The target was a bacterial arginine repressor, a protein that regulates genes of arginine metabolism. The binding site covered a largely hydrophobic face of a β-sheet and the sheet's exposed edge, with acidic residues on the neighbouring loops and helix.

Target sequence: MNKLSRQNKIKQIIRSKHIGTQEELKHQLELEKVFVTQATLSRDMRELGLFKSRDKEGYLYYEIPENGSTIFTPAALYYIKKVFRTDALLVFHTNLGEADVLANLIDSESHSEILGTVAGADTLLVICKNEEIASQLESDVLSNL

The starting design, a 63-residue minibinder, laid two helices across the face and its second strand along the edge.

Starting sequence: MRRHLRILRKALEKASIFSEETREAIQLAYEILKELAKLEPPPGTIVSYYDEKTGIRVRLPIQ

The two are predicted to dock like this:
């Protein structure tokens, strides 16, 4: 089975049921006759941008970001000069007067994983649903600085 | 709005990673969101608020 087909199977499983561990995901793949090493599965999960969320009972399960990995467009990335993160909060620094422009671009890109923004003169706070999403966004921004 | 406030409060507890200017921005955002929460905005609305005193703009879809 090629990589694309394998990764599509992973997405189907994650979307259809709550999977809490990598071992459980491997088992579900084996039930569909897909056999992978833990190392290969770990790389696939990283490439797919899987992150853990909590359900109403507090159990962790894997989710796929709604837009694949939640990636800002080149237009939005252009305005971000620095990025910092703590937990689920991102802090972007912009040139003076451009934080509101960045906020508008992020809003127009319809990021379902973002709970809201707070724009000052040169600082934009982006409140994410969880730390895992914020960490992924931080990494994407850093790779484009 | 309770989730937004919790996230900002936690960030303030870890303030050592931020500059003084950034910590002040987070504190101001927290205070503004706290006052906005008192309005009990209906679910399914988007709170769009501009605070003239600080120049801070808030955009929050309400769940």
């Amino acid at each position: 089975m090629n990589k694309l087909s394998r990764q599509n199977k992973i997405k189907q499983i994650i979307r259809s049921k709550h999977i809490g561990t990598q071992e459980e995901l491997k088992h579900q793949l084996e039930l569909e006759k897909v056999f992978v090493t833990q190392a290969t599965l770990s790389r696939d999960m990283r490439e797919l941008g899987l992150f853990k969320s909590r359900d109403k009972e507090g159990y962790l399960y894997y989710e796929i970001p709604e837009n694949g990995s939640t990636i800002f467009t080149p237009a939005a990335l252009y305005y971000i000069k620095k990025v910092f993160r703590t937990d689920a909060l991102l802090v972007f620094h912009t040139n003076l007067g451009e934080a509101d422009v960045l906020a508008n671009l992020i809003d127009s890109e319809s990021h379902s994983e973002i709970l809201g923004t707070v724009a000052g003169a040169d600082t934009l706070l982006v409140i994410c649903k969880n730390e895992e999403i914020a960490s992924q966004l931080e990494s994407d921004v850093l790779s484009n600085l | 709005m309770r989730r937004h406030l919790r996230i900002l409060r936690k960030a303030l507890e870890k303030a050592s990673i931020f500059s003084e200017e950034t910590r002040e921005a987070i504190q101001l955002a927290y205070e503004i969101l706290k006052e906005l929460a008192k309005l009990e905005p209906p679910p399914g609305t988007i709170v769009s608020y501009y605070d003239e005193k600080t120049g801070i703009r808030v955009r929050l879809p309400i769940q």

All structures were generated by a model, and the effects on binding were predicted from them, with nothing measured. Below, positions up to 63 belong to the binder and higher ones to the target.

## Mutant 1: A11I

A11I, in the first helix, made the design far less likely to bind, by the model. The alanine had rested against target L89, and with isoleucine the binder could not be placed reliably. A methyl group probably filled the available space, leaving no room for a branched side chain.

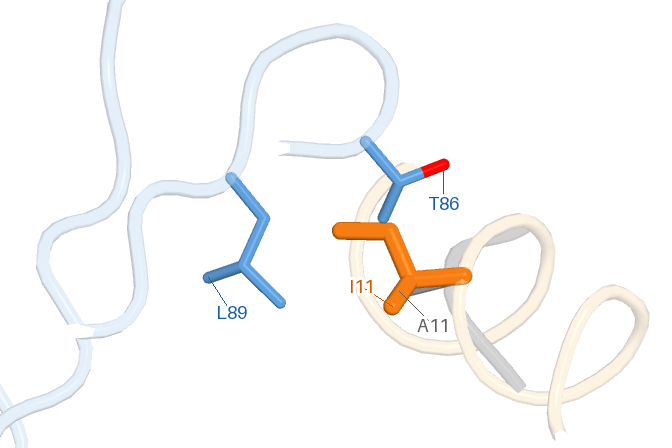
A11I, overlaid on the earlier pose near target T86 and L89, with the old side chain gray, the new one orange and target residues blue. Throughout, dashed lines are the polar contacts of just the one model drawn; the description keeps to bonds found in a majority of the models.

## Mutant 2: I7H

Computed binding also fell steeply with I7H, a turn earlier in that helix. Isoleucine had fitted against target A88, L89 and I127, whereas histidine yielded no trustworthy arrangement of the complex. This nonpolar patch presumably offered little to compensate for burying a polar ring.

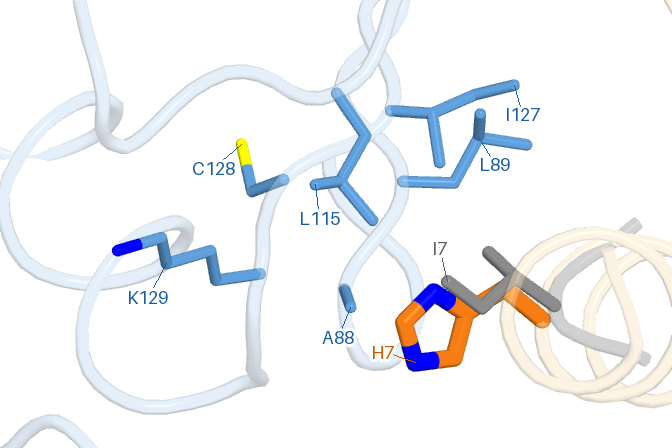
I7H with target A88, L89, L115, I127, C128 and K129.

## Mutant 3: R57L

R57L, in the second strand, was computed to be strongly unfavorable. Arginine had formed a salt bridge with target D100 and a backbone hydrogen bond with A119. Leucine could in principle keep the backbone bond, yet the model found no dependable binding mode, suggesting that a hydrophobic side chain suited these polar surroundings poorly. The starting design remained the best so far.

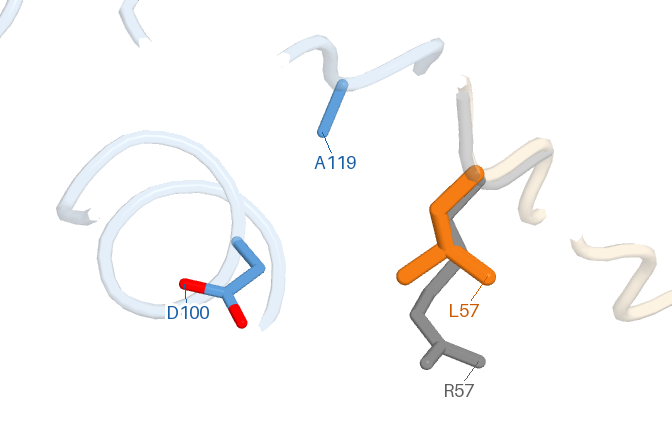
R57L beside target D100 and A119.

## Mutant 4: E21R

Predicted affinity increased greatly with E21R, in the second helix. Glutamate had made no lasting contact with the target, but arginine formed a salt bridge with D122. Reversing the charge probably turned repulsion from this acidic loop into attraction. Binder K14 and I17 lost their packing against target D87 and T86, respectively, but the mutant became the best design so far.

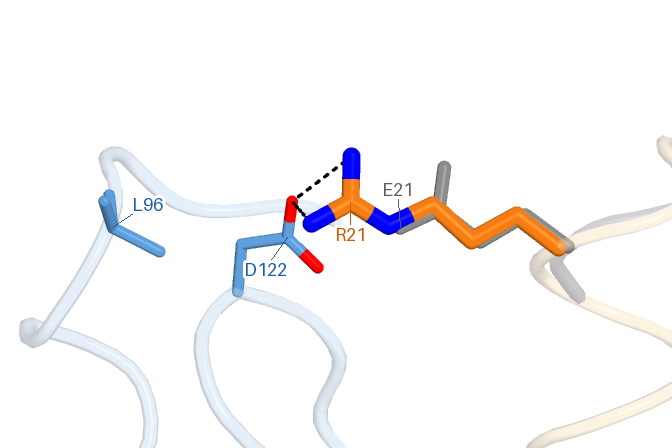
E21R near target L96 and D122.

## Mutant 5: H4Y

Added to the E21R design, H4Y sent computed binding sharply down. This first-helix histidine had touched target L115 and I127 and hydrogen-bonded to the L115 backbone. Tyrosine kept both neighbours but lost the bond. Although binder P61 gained contact with L115, I7 lost its packing with target L89, I8-side packing by L8 against I127 disappeared, and R59 drew away from D107. The larger ring may have disturbed how the binder sat, and the mutation was dropped.

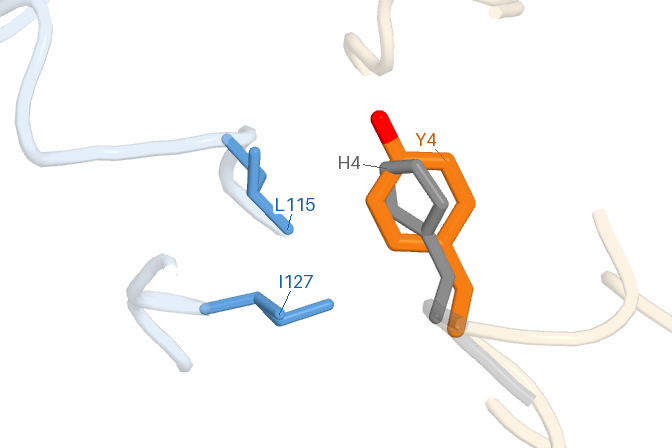
H4Y against target L115 and I127.

## Mutant 6: P61R

P61R, in the second strand, was computed to be favorable. Proline had only grazed target L115 and G116. Arginine lay against L115, paired with it backbone to backbone, and hydrogen-bonded to the backbone of I114. Binder Q63 also gained contact with L115, while L60 lost contact with G116.

Proline lacks the amide hydrogen used in strand pairing, so the gain may have owed as much to removing proline as to adding arginine. E21R+P61R became the best design so far.

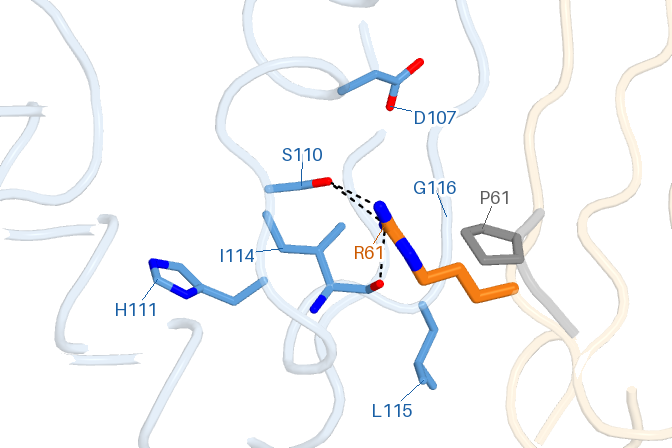
P61R among target D107, S110, H111, I114, L115 and G116.

## Mutant 7: T54S

T54S left predicted affinity about where it was and was not kept. Neither residue at this loop position engaged the target consistently, so the lost methyl group probably had no part in recognition.

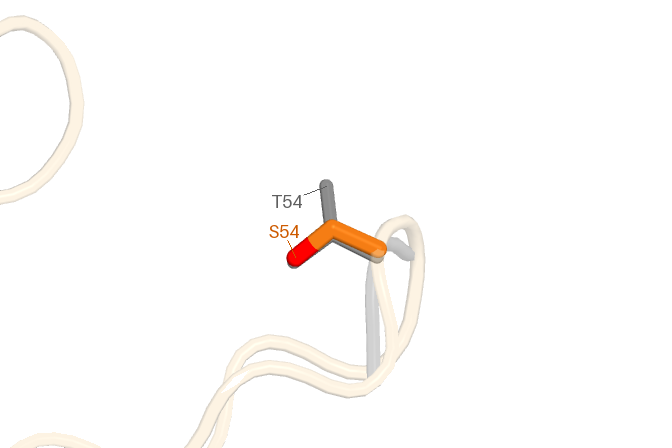
T54S, with no target residue near enough to be drawn.

## Mutant 8: A25F

With A25F, in the second helix, the design was more likely to bind, by the model. Alanine had scarcely reached target T123 and L125, whereas phenylalanine spread over both, along with V118, A119 and G120. There were losses nearby: binder T22 gave up its contact with target V91 and a hydrogen bond to H93, and I26 parted from L89.

The ring apparently filled a gap over the sheet, burying enough surface to outweigh those losses. E21R+A25F+P61R was carried forward as the best design so far.

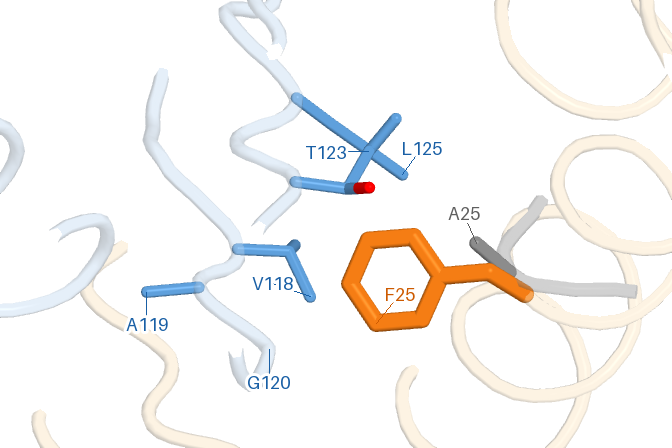
A25F with target V118, A119, G120, T123 and L125.

## Mutant 9: V58N

Predicted affinity decreased drastically with V58N, in the second strand, and the mutation was discarded. Valine had leaned on target V118, while asparagine merely brushed A119 and G120. The backbone bonds from binder R57 to target A119 and from R59 to T117 both broke. R59 instead paired with A119, leaving D107 for a salt bridge with D100 and a hydrogen bond to N104.

The strand thus appeared to have slipped by two residues. Valine, being hydrophobic and well suited to β-strands, had probably held it in register, and the new polar contacts did not make up the difference.

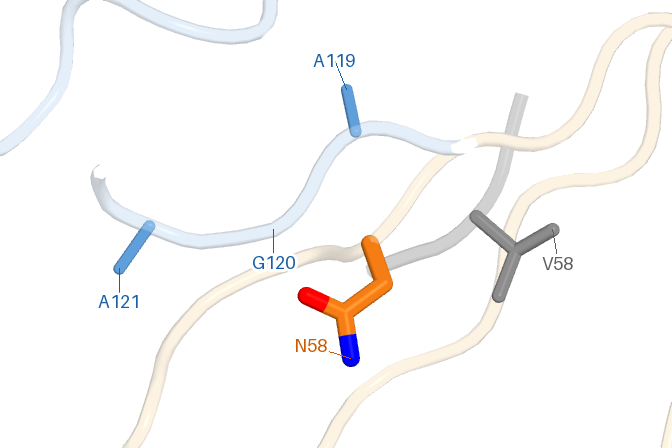
V58N, with the old binder overlaid on the new pose, near target A119, G120 and A121.

## Mutant 10: R57Q

R57Q was computed to be roughly neutral and was not adopted. In the best design so far, R57 bonded to the backbone of target A119 but no longer formed a salt bridge with D100. Glutamine preserved the backbone bond and added a hydrogen bond to N104. Set beside R57L, this suggested that polarity mattered more than charge here, although the two mutations were made in different backgrounds.

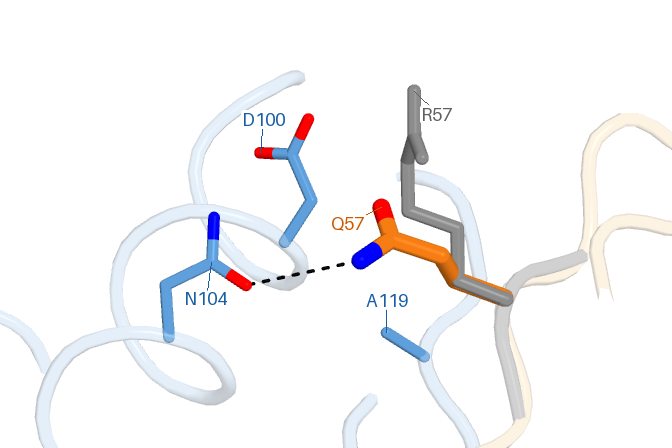
R57Q beside target D100, N104 and A119.

## Mutant 11: K14N

Computed binding hardly moved with K14N, in the first helix, so lysine stayed. It had lain against target D87 and formed a salt bridge with it, whereas asparagine only skimmed T86. The bridge evidently contributed little, perhaps because water competes well for charges at the rim of an interface.

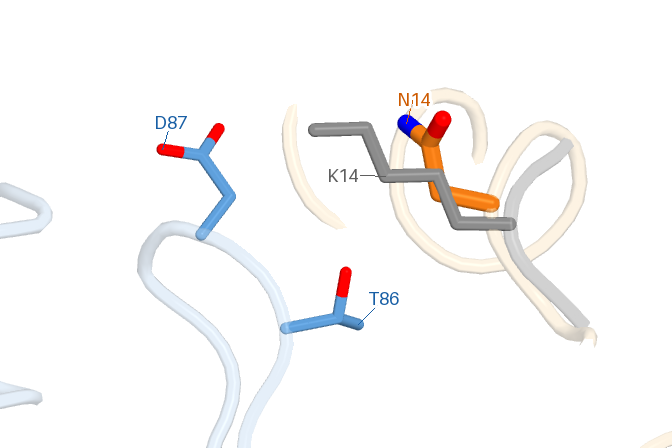
K14N near target T86 and D87.

## Mutant 12: H4I

The H4I mutant was about as likely to bind, by the model, as the best design so far, and did not replace it. Isoleucine kept the contacts with target L115 and I127 without histidine's hydrogen bond, and binder R3 and R61 lost their packing against L115. Since tyrosine and isoleucine both gave up that bond, the predicted penalty for H4Y more plausibly came from tyrosine's size or shape.

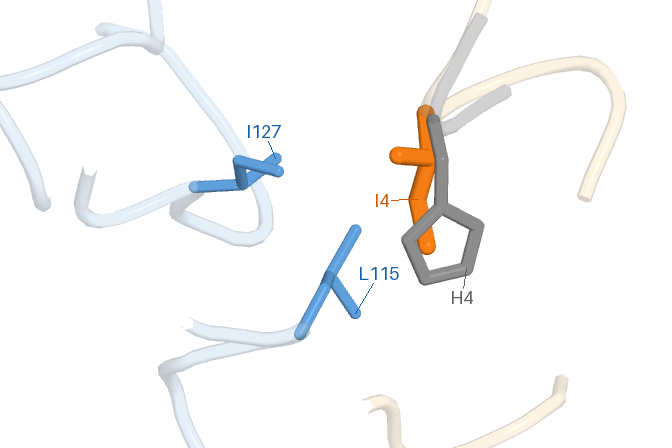
H4I against target L115 and I127.

## Mutant 13: R3K

R3K, near the start of the first helix, made no appreciable difference to predicted affinity and was set aside. Like arginine, lysine touched target L115 and hydrogen-bonded to the backbone of K129. Either long side chain, ending in a hydrogen-bond donor, seemed able to serve.

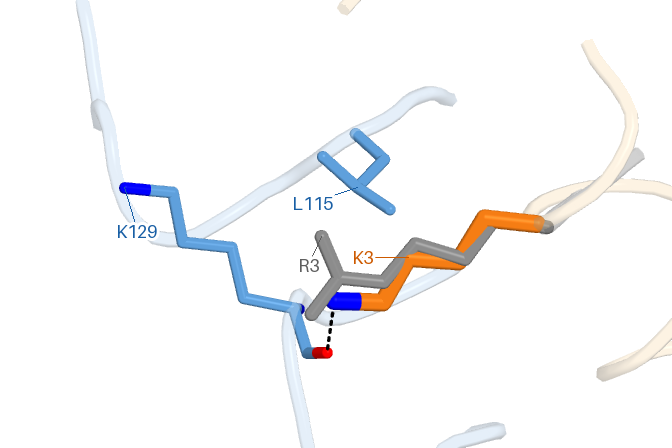
R3K with target L115 and K129.

## Mutant 14: I17R

Computed binding held level with I17R, at the far end of the first helix, and the mutation was not retained. Isoleucine had made only glancing contact with target F84, R85 and T86, while arginine hydrogen-bonded to the R85 backbone. That peripheral bond may simply have replaced one with water.

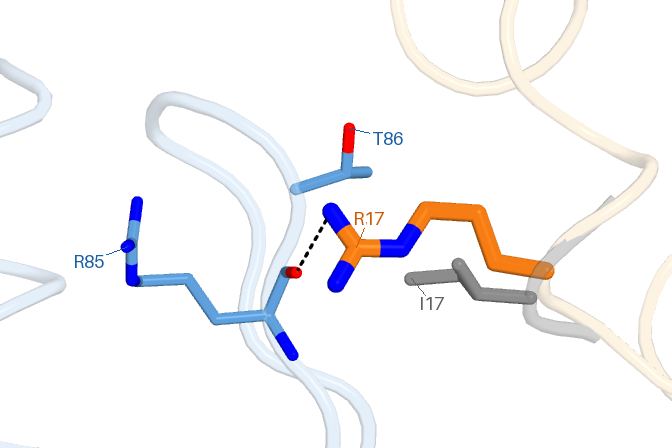
I17R near target R85 and T86.

## Mutant 15: R59Y

R59Y, in the second strand, was computed to be neither favorable nor unfavorable, so arginine remained. Tyrosine preserved both the contact with target D107 and the backbone bond to T117, and binder R57 gained a hydrogen bond to N104. Strand pairing and side-chain packing seemed to suffice here without a positive charge.

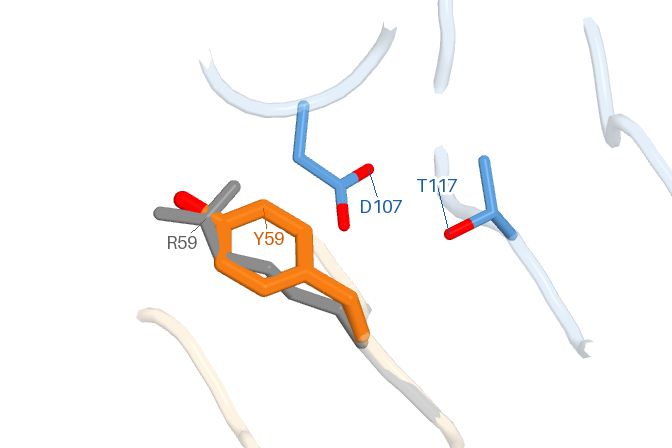
R59Y beside target D107 and T117.

## Mutant 16: A37S

Predicted affinity was essentially unchanged by A37S, which was not carried forward. Neither alanine nor serine at this second-helix position made persistent contact with the target, so the added hydroxyl presumably had no partner there.

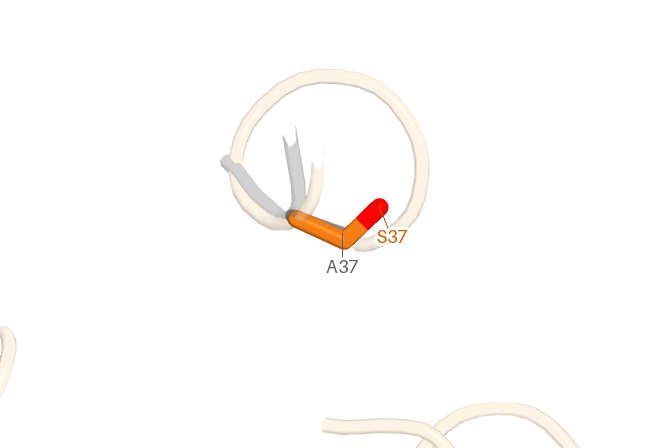
A37S, with no target residue close enough to appear.

## The final design

The best design overall was E21R+A25F+P61R. Its predicted affinity was far above that of the starting design, and its interface was modelled with confidence.

Final sequence: MRRHLRILRKALEKASIFSERTREFIQLAYEILKELAKLEPPPGTIVSYYDEKTGIRVRLRIQ

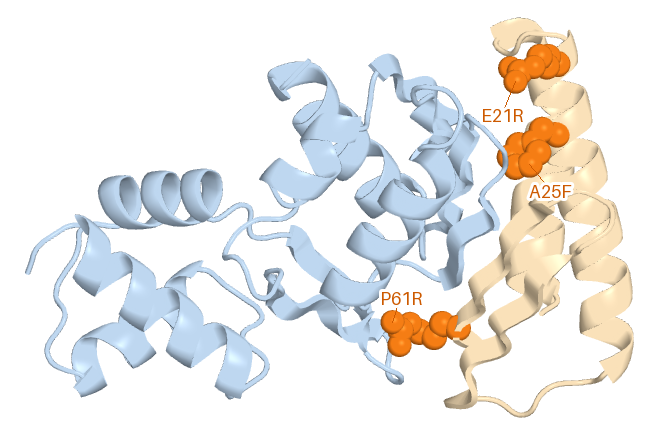
The whole final complex, with the target pale blue, the binder pale orange and the side chains changed by E21R+A25F+P61R as orange spheres.

## What the target wanted from a binder

On the sheet face, the predictions favored hydrophobic side chains sized to the available space. Binder I7, L8 and a small A11 surrounded target L89, F18 covered F84 and V91, and a large aromatic residue at 25 reached V118 and L125. Position 4 accepted histidine or isoleucine. A positive charge was favored at 21, opposite target D122, whereas charge mattered little at 14, 17 and 59.

Along the sheet edge, they favored a strand paired through binder positions 57, 59 and 61 with target A119, T117 and L115, carrying a polar residue at 57, valine at 58 and arginine in place of proline at 61. The changes to avoid, by the model, were extra bulk at 11, tyrosine at 4, leucine at 57, and polar replacements for the hydrophobic anchors at 7 and 58.